Nanobody mutations at the interface with a Dabb family protein

Target, a Dabb family protein from a Chloroflexia bacterium: MVIHTVFFRYRSTATPDQIDEVQSAIAGLVERVPGVGRFQAGGNVSPEAGSHGHGYDWGFVMTFPDLAARDAYIAHPDYSAAAALVEPVVEAAMVFDIGA

Starting nanobody: QVQLVESGGGLVQAGGSLRLSCAASGYTSNIIVLGWFRQAPGKEREGVAAMSIEYGTKLYADSVKGRFTISRDKGKNTVYLQMDSLKPEDTATYYCAALVGGPGGLYKLQWGQGTQVTVSS

Computed backbone of the complex, before any changes:
């Protein structure tokens, strides 16, 4: 099992509407792309966010049965469409895939 | 920056075949996915086929499965779309697209200029 963990740091120019569109696009991938297991997303609620969060405001977790399923998700055209919406709104993304 | 150049479009009768090519040049080492989208007049651009560069995973839209085949020349950064058993519904502008790694850990989607495919009945 692969636990695909992603954090976003939004650009200072990002509007609430743009952020909503990005978050909706990510959630929509779960519905449209086969092989996504569990999905959970939310804001950074850590009390340490100011000192240890490094500006990452929002994140999500997706599970895949294996690396092949995770690669198929990245290669899916709907992923590419979502990436195009993300790029102008998000300044940086951290990706950390946990093997379980 | 990656540059994408499509070729191979044209007019073909229903039931016929075409082979599209997309040559990628420039900083191609950061390409993660190469693929094809299409757009008919008055419709949204839709994904047709895609290929992961590192692992070779191939994906197809349901409407083209069994009729279209994506492939690539290893070492040339050229991707092909073999389109068989063409239907009038396949008429569209076909765009090559690259998903490219960029700054900040983000991916950018880059487009070619498009090539017209017209399938006559």
């Amino acid at each position: 099992m692969v636990i695909h963990t992603v954090f976003f740091r939004y650009r200072s120019t990002a509007t609430p509407d743009q952020i909503d569109e990005v978050q909706s696009a990510i959630a929509g991938l779960v519905e449209r792309v086969p092989g996504v297991g569990r999905f959970q997303a939310g804001g950074n609620v850590s009390p340490e966010a100011g000192s240890h969060g490094h500006g990452y405001d929002w994140g999500f977790v997706m599970t895949f049965p294996d690396l092949a399923a995770r690669d198929a998700y990245i290669a899916h055209p709907d992923y590419s469409a979502a990436a195009a919406l993300v790029e102008p709104v998000v300044e940086a993304a951290m990706v950390f895939d946990i093997g379980a | 920056q990656v540059q994408l150049v499509e070729s191979g479009g044209g007019l073909v009768q229903a039931g016929g075949s075409l082979r599209l090519s997309c040559a990628a040049s420039g900083y191609t080492s950061n390409i993660i996915v190469l693929g094809w989208f299409r757009q008919a007049p008055g419709k949204e651009r839709e994904g047709v086929a895609a290929m992961s560069i590192e692992y070779g995973t191939k994906l197809y839209a349901d409407s083209v499965k069994g009729r279209f085949t994506i492939s690539r020349d290893k070492g040339k950064n050229t991707v092909y779309l073999q389109m068989d058993s063409l239907k009038p519904e396949d008429t569209a502008t076909y765009y090559c697209a690259a998903l490219v790694g960029g700054p900040g850990g983000l991916y950018k989607l880059q487009w070619g200029q498009g090539t017209q495919v017209t399938v006559s009945s």

The site spans the target's helical residues from Leu67 to Glu87 and continues through Val90 onto a strand, Glu91 to Val95. The nanobody's CDR2 lies over target Asp71, Ala72 and Ala75 to Pro77, alongside its CDR1 residue Val33 and framework residue Phe37. CDR3 covers target Tyr79, Ser80 and Ala84 and reaches the strand. Numbering runs sequentially along each chain and follows no antibody scheme. All structures and binding changes described here are computational predictions, not observations.

Each variant is built on and compared with the working design, the best so far. The first is G104D + L109N, both in CDR3. Gly104 makes a backbone hydrogen bond with target Ala93, and Leu109 rests on target Ser80 and Ala84. The modelled interface improves, and both mutations are kept. Asp104 retains the backbone bond, while Asn109 hydrogen-bonds to the side chain and backbone of target Ser80. Binder Val33 and Tyr107 also gain contact with target Ile74. An amide probably suits the polar serine better than leucine does, though either mutation could be responsible.

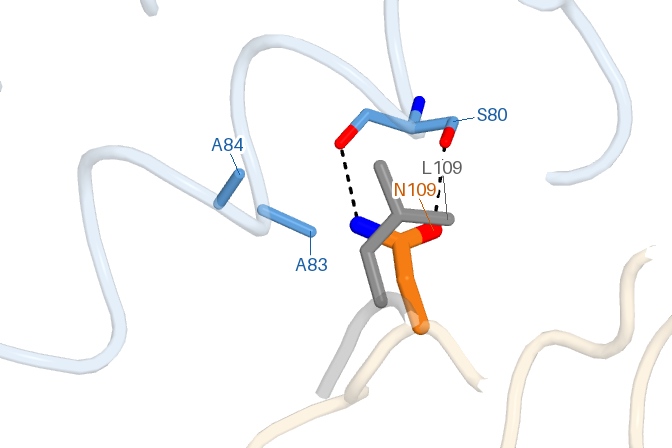
L109N beside target Ser80, Ala83 and Ala84, with the old side chain gray, the new one orange and target residues blue. Dashes in these pictures mark polar contacts in a single prediction; some don't hold up in repeat predictions, and the text doesn't count them.

D104N + N109Y changes the same positions, which bond to target Ala93 and Ser80 respectively. This variant is predicted to bind more weakly and is dropped. Asn104 keeps the backbone bond and touches target Ala92. Tyr109 lies against target Tyr79 and Ser80 without the hydrogen bonds, a loss that may outweigh a new bond from binder Tyr107 to target Arg70.

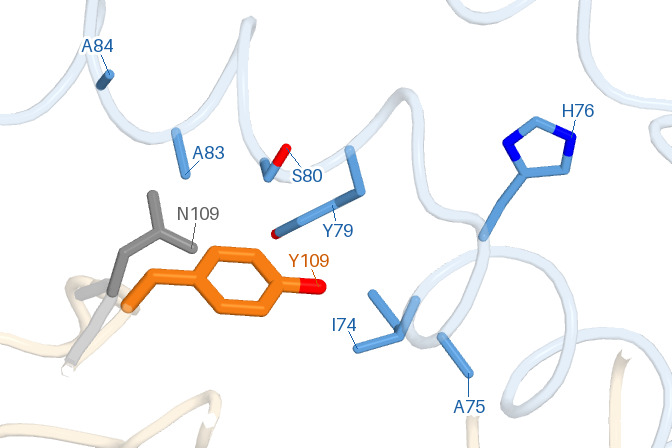
N109Y with target Tyr79, Ser80 and neighboring residues.

In S52H + D104N, the residues replaced are CDR2's Ser52, which hydrogen-bonds to target Asp71, and Asp104, paired with target Ala93. The predicted effect is negative. His52 touches target Asp71 and Ile74 but makes no hydrogen bond, and Asn104 again adds contact with target Ala92. Losing a small hydroxyl partner for the carboxylate is a plausible cost, but D104N may contribute too.

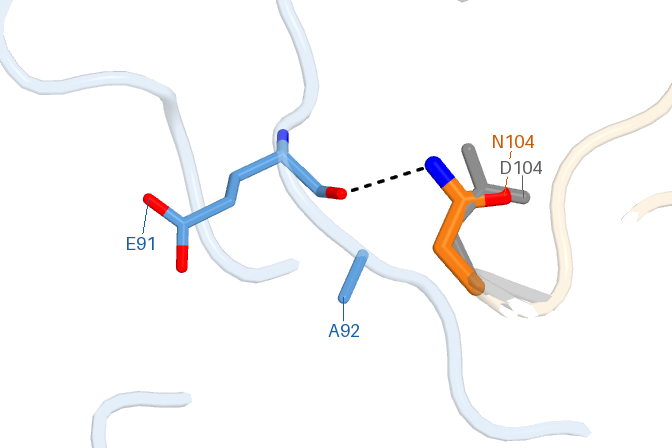
D104N next to target Glu91 and Ala92.

A50Y + D104E enlarges Ala50, which only grazes target Ala75, and lengthens the aspartate opposite target Ala93. The modelled interface deteriorates sharply. Tyr50 reaches target Pro77, and Glu104 touches target Ala92 with its backbone bond intact. These contacts do not explain the drop, although tyrosine may be too bulky here.

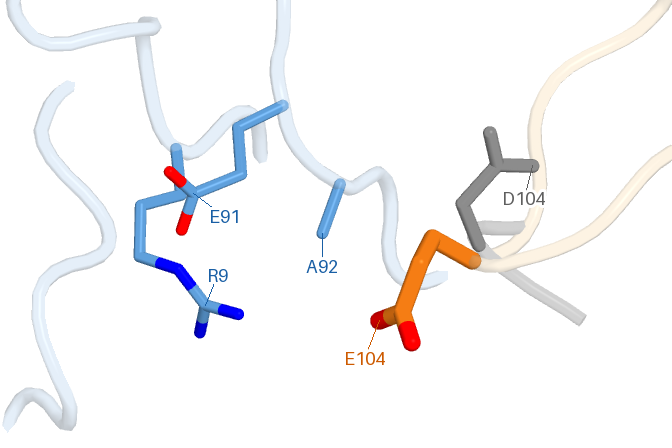
D104E with target Arg9, Glu91 and Ala92.

Y107F + K108F alters two CDR3 neighbors. Tyr107 sits against target Ile74 and Tyr79, and Lys108 forms a salt bridge with target Glu87. The variant is predicted to bind far more weakly, and it cannot be placed reliably on the target. Phenylalanine cannot supply the lysine's charge or the tyrosine's hydroxyl, and either loss might matter.

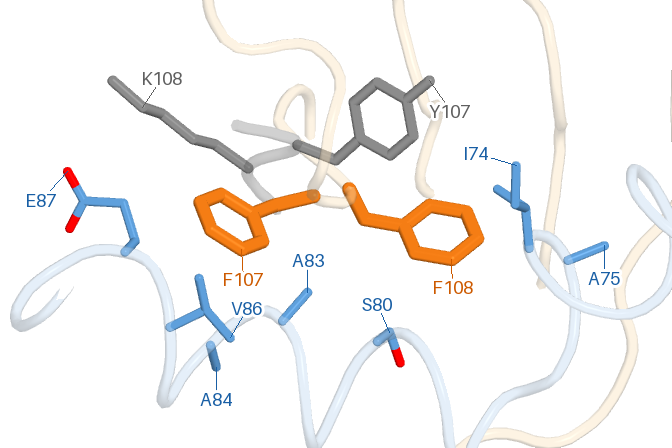
Y107F and K108F with target residues including Ile74, Ala83 and Glu87.

A50P + L59I falls in CDR2, where Ala50 just brushes target Ala75 and Leu59 contacts target His76. Predicted binding is tighter, so both mutations join G104D + L109N in the working design. Pro50 meets target Pro77, Ile59 spans target Ala72, Ala75 and His76, and binder Tyr55 gains target Ala68. Compact, conformationally restricted nonpolar residues seem to fit this alanine-rich surface, though the share of each mutation is unknown.

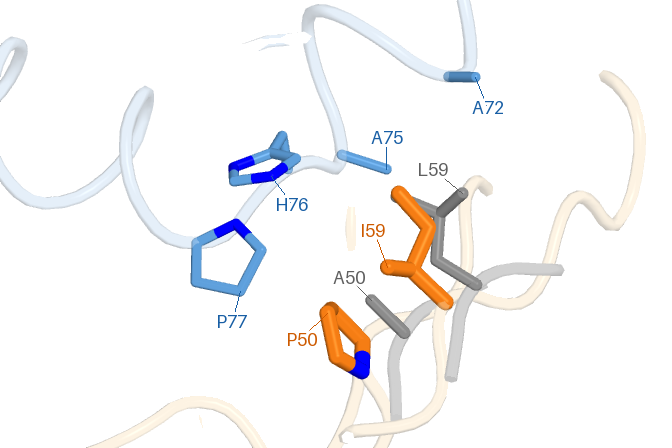
A50P and L59I against target Ala72, Ala75, His76 and Pro77.

S52N + L99V replaces the serine bonded to target Asp71 and a CDR3 leucine that leans on target Tyr79. The predicted effect is strongly negative, with no dependable bound arrangement. Valine may be too short to reach the ring, and asparagine may not reproduce the serine's bonding geometry.

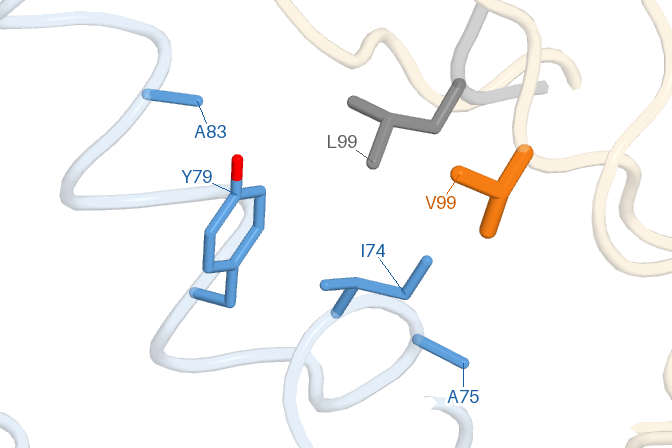
L99V near target Ile74, Ala75, Tyr79 and Ala83.

Next is P50L + G105S. Pro50 rests on target Pro77, while Gly105 in CDR3 skims target Ala93 and Val95. The modelled interface deteriorates. Leu50 still touches target Pro77, and Ser105 meets target Ala93. Binder Thr57 gains a hydrogen bond to target Asp71, and binder Asp104 and Leu106 reach target Ala92, but Tyr55 loses target Ala68 and Ile59 loses target His76. The larger side chains may shift the nanobody into a poorer overall fit.

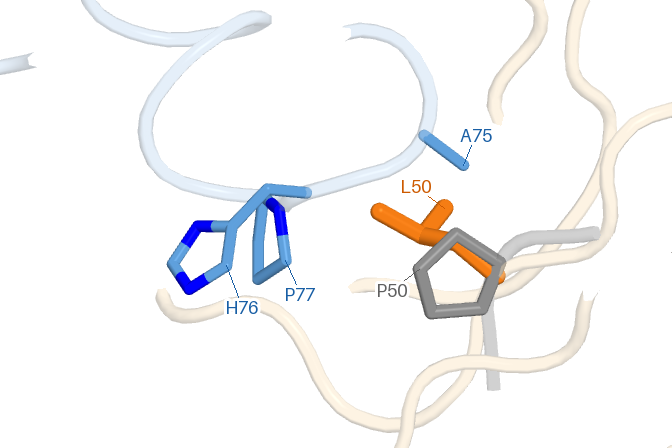
P50L beside target Ala75, His76 and Pro77.

T57H + D104A exchanges CDR2's Thr57, which lies on target Ala72, and Asp104, paired with target Ala93. Binding is predicted to be much weaker, and the nanobody's position becomes uncertain. Alanine can in principle still make a backbone bond, so the cause could be the histidine's bulk against the helix or the loss of the aspartate side chain.

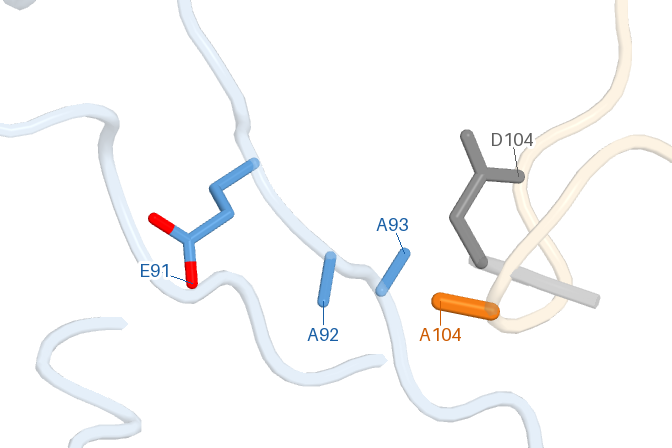
D104A along target Glu91, Ala92 and Ala93.

I59E + L99Y changes two aliphatic contacts: Ile59 on target Ala72, Ala75 and His76, and Leu99 on target Tyr79. The modelled interface deteriorates greatly, leaving no trustworthy contacts to examine. Burying a carboxylate against alanines is likely to be costly, and tyrosine may not fit the leucine's space.

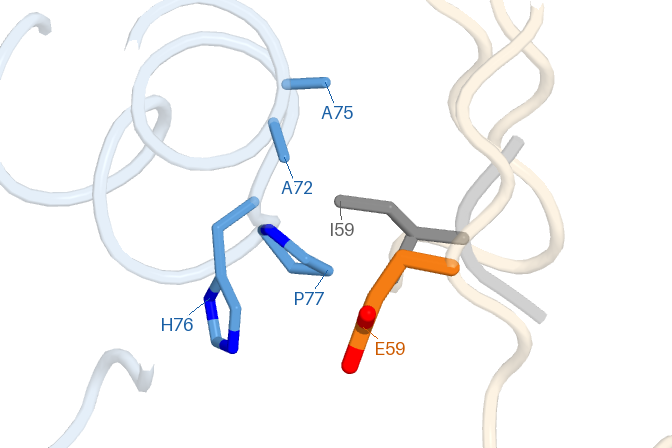
I59E facing target Ala72, Ala75, His76 and Pro77.

In T57N + K108R, the outgoing threonine touches target Ala72 and the lysine touches target Glu87. The predicted effect is about neutral, and the working design stays as it is. Asn57 keeps its predecessor's contact and hydrogen-bonds to the backbone of target Ala68. Arg108 forms a salt bridge with target Glu87 but also approaches the positively charged target Arg11. Binder Ile59 trades target Ala72 for Pro77. Gains and costs may simply cancel.

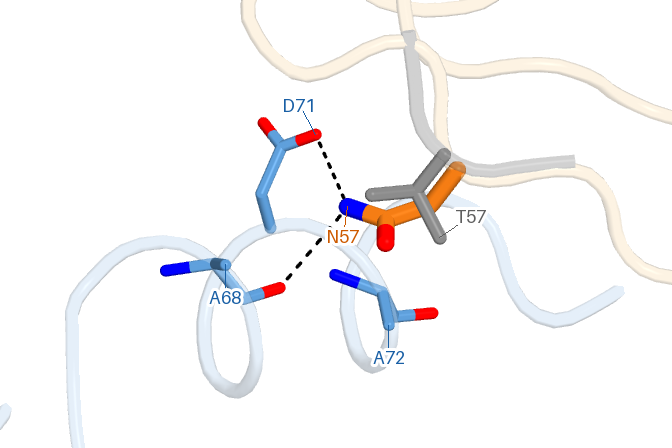
T57N with target Ala68, Asp71 and Ala72.

V33F + L106P involves Val33, which sits on target Ile74 and Ala75, and CDR3's Leu106, which contacts target Val90. The variant is predicted to bind far more weakly, and no convincing complex emerges. Phenylalanine could crowd the helix, while proline could distort the loop where it pairs with the target strand.

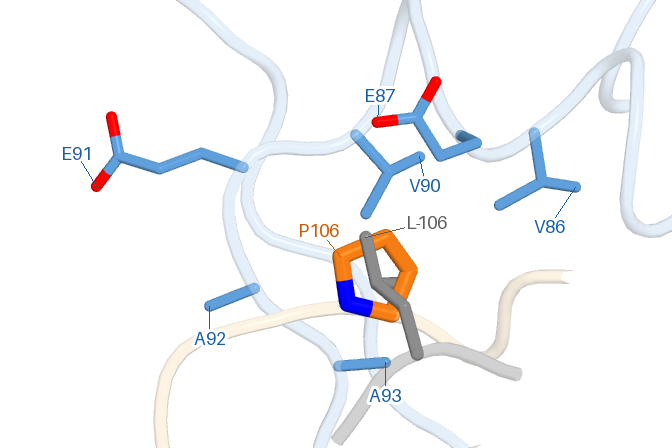
L106P near target Val86, Glu87 and Val90 to Ala93.

S52L + Y55L puts two leucines into CDR2. Ser52 bonds to target Asp71, and Tyr55 covers target Leu67, Ala68 and Asp71. A large deterioration of the modelled interface follows. Leu52 touches target Asp71 and Ala75 without a hydrogen bond, and Leu55 reaches only Asp71. Binder Thr57 and Ile59 lose target Ala72 and His76 respectively. Flanking an acid with nonpolar groups while covering less of the helix probably accounts for the result.

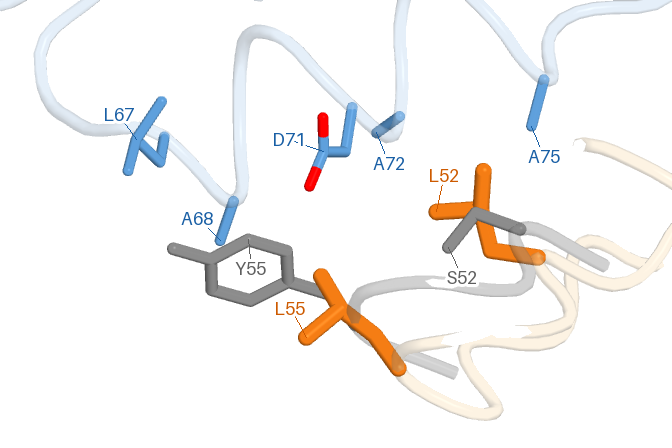
S52L and Y55L around target Leu67, Ala68, Asp71, Ala72 and Ala75.

T57F + L106Y introduces aromatic rings where Thr57 meets target Ala72 and Leu106 meets target Val90. The predicted effect is strongly negative. The binding geometry is unresolved, so crowding at one or both positions is only a conjecture.

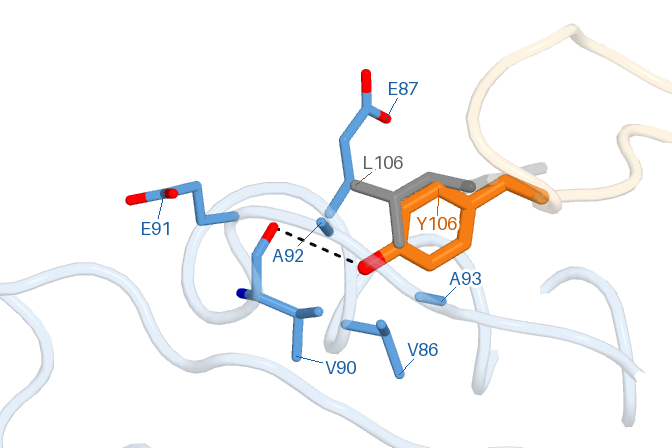
L106Y with target Val86, Glu87 and Val90 to Ala93.

Y55E + I59E replaces the tyrosine over target Leu67, Ala68 and Asp71 and the isoleucine over target Ala72, Ala75 and His76. Much weaker binding is predicted, without a reliable placement. Both mutations remove nonpolar surface, and Glu55 would probably be repelled by target Asp71.

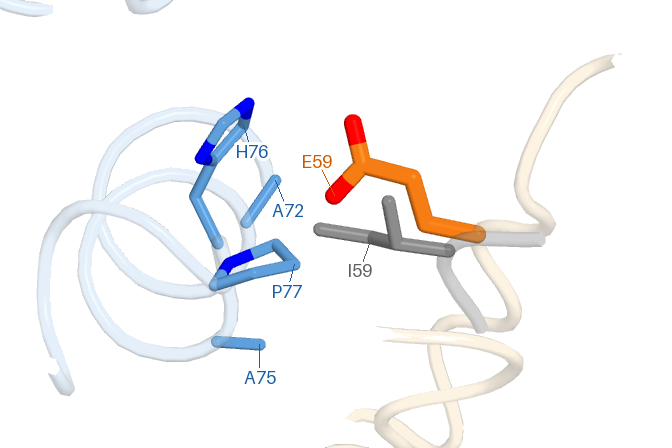
I59E, overlaid on the working design's pose, with target Ala72, Ala75, His76 and Pro77.

D104F + Y107F changes Asp104, backbone-bonded to target Ala93, and Tyr107, which lies against target Ile74 and Tyr79. The modelled interface deteriorates. Both phenylalanines preserve those contacts, Phe104 adds target Ala92, and binder Lys108 gains a salt bridge to target Glu87. The contacts offer no explanation, though a nonpolar ring at 104 or the missing hydroxyl at 107 might be unfavorable.

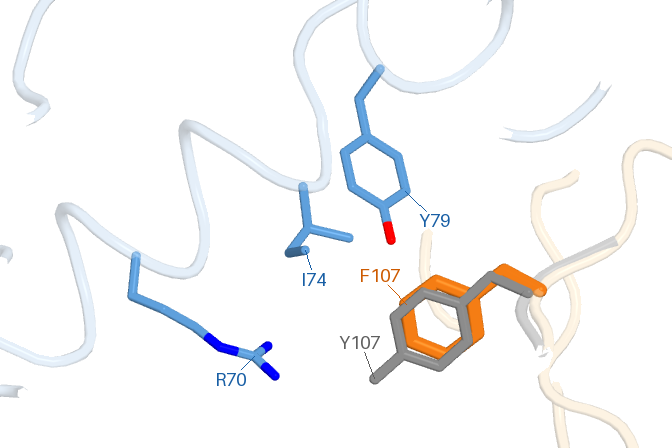
Y107F among target Arg70, Ile74 and Tyr79.

I59L + N109P restores leucine where Ile59 spans target Ala72, Ala75 and His76, and replaces the asparagine bonded to target Ser80. The variant is predicted to bind much more weakly, and its orientation on the target is uncertain. Earlier designs accommodate Leu59, which makes proline the likelier cause: it lacks the side-chain amide and constrains the backbone.

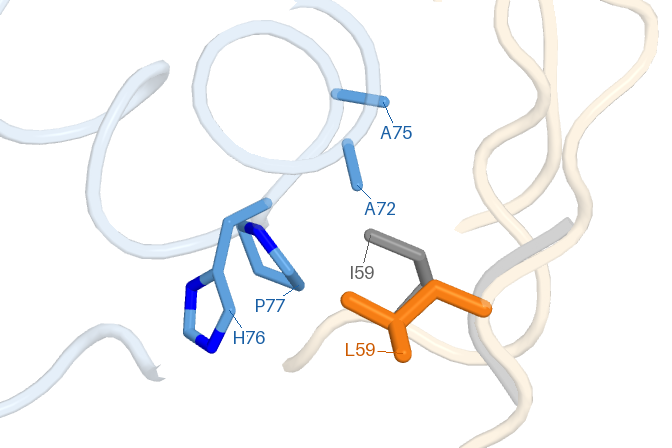
I59L, overlaid on the working design's pose, beside target Ala72, Ala75, His76 and Pro77.

V33D + Y107D substitutes two residues that share target Ile74, with Val33 also touching target Ala75 and Tyr107 target Tyr79. The predicted effect is large and negative, and no credible bound structure results. Short, charged aspartates are probably poor partners for this hydrophobic patch.

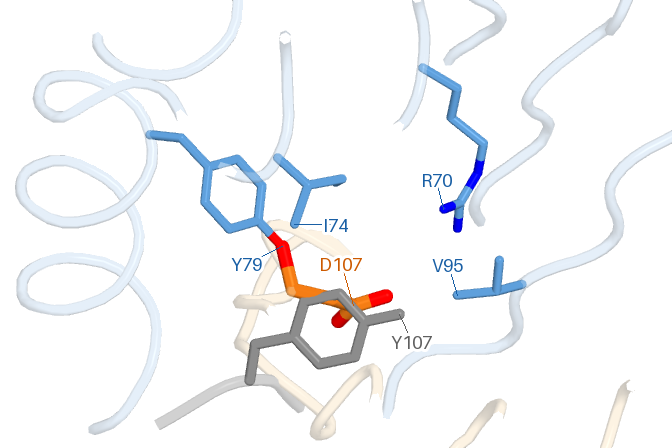
Y107D with target Arg70, Ile74, Tyr79 and Val95.

T57W + N109F exchanges the threonine on target Ala72 and the asparagine bonded to target Ser80. The modelled interface deteriorates severely, and new contacts cannot be assigned with confidence. Tryptophan may be too large at 57, as suspected for histidine and phenylalanine, and Phe109 has no side-chain group to hydrogen-bond with the serine.

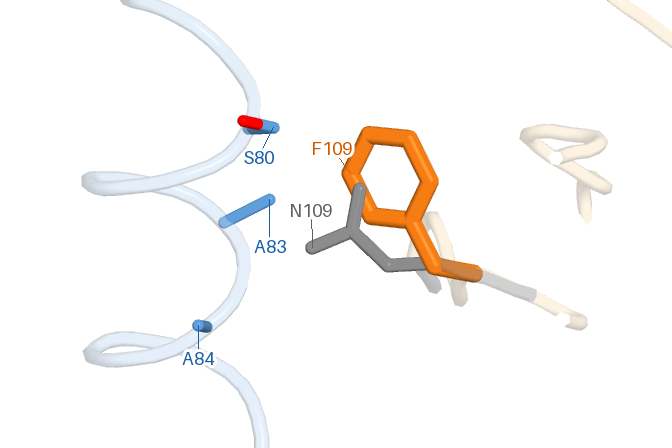
N109F beside target Ser80, Ala83 and Ala84.

The best design overall carries A50P + L59I + G104D + L109N. It is predicted to bind far more tightly than the starting nanobody, and its interface is modelled with confidence.

Final sequence: QVQLVESGGGLVQAGGSLRLSCAASGYTSNIIVLGWFRQAPGKEREGVAPMSIEYGTKIYADSVKGRFTISRDKGKNTVYLQMDSLKPEDTATYYCAALVGGPDGLYKNQWGQGTQVTVSS

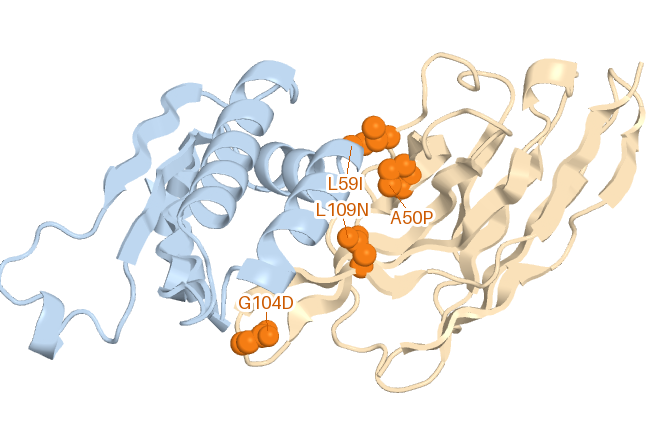
The whole final complex, with the target pale blue, the binder pale orange and the side chains that differ from the start as orange spheres.

Against this target, the predictions favor a closely fitted nonpolar center with a few polar anchors around it. Because the mutations come in pairs, preferences at single positions are inferences. The center consists of binder Val33, Leu99 and Tyr107 on the patch formed by target Ile74, Ala75 and Tyr79, Phe37 and a compact Pro50 on target Pro77, and a branched Ile59 across target Ala72, Ala75 and His76. Binder Tyr55 extends the cover to target Leu67 and Ala68, and Leu106 to target Val90.

The favored anchors are a small hydroxyl at binder position 52 for target Asp71, an amide at 109 for target Ser80, and a positive side chain at 108 near target Glu87. Binder position 104 pairs with target Ala93 through its backbone, and no variant replacing its aspartate does better. Position 57 appears to accept a small polar residue, threonine or asparagine. The predictions argue against acids at binder positions 33, 55, 59 and 107, bulky side chains at 33, 50, 52 and 57, and proline or aromatic rings at 106 and 109. They also disfavor giving up the hydrogen bonds to target Asp71 or Ser80 in exchange for extra packing.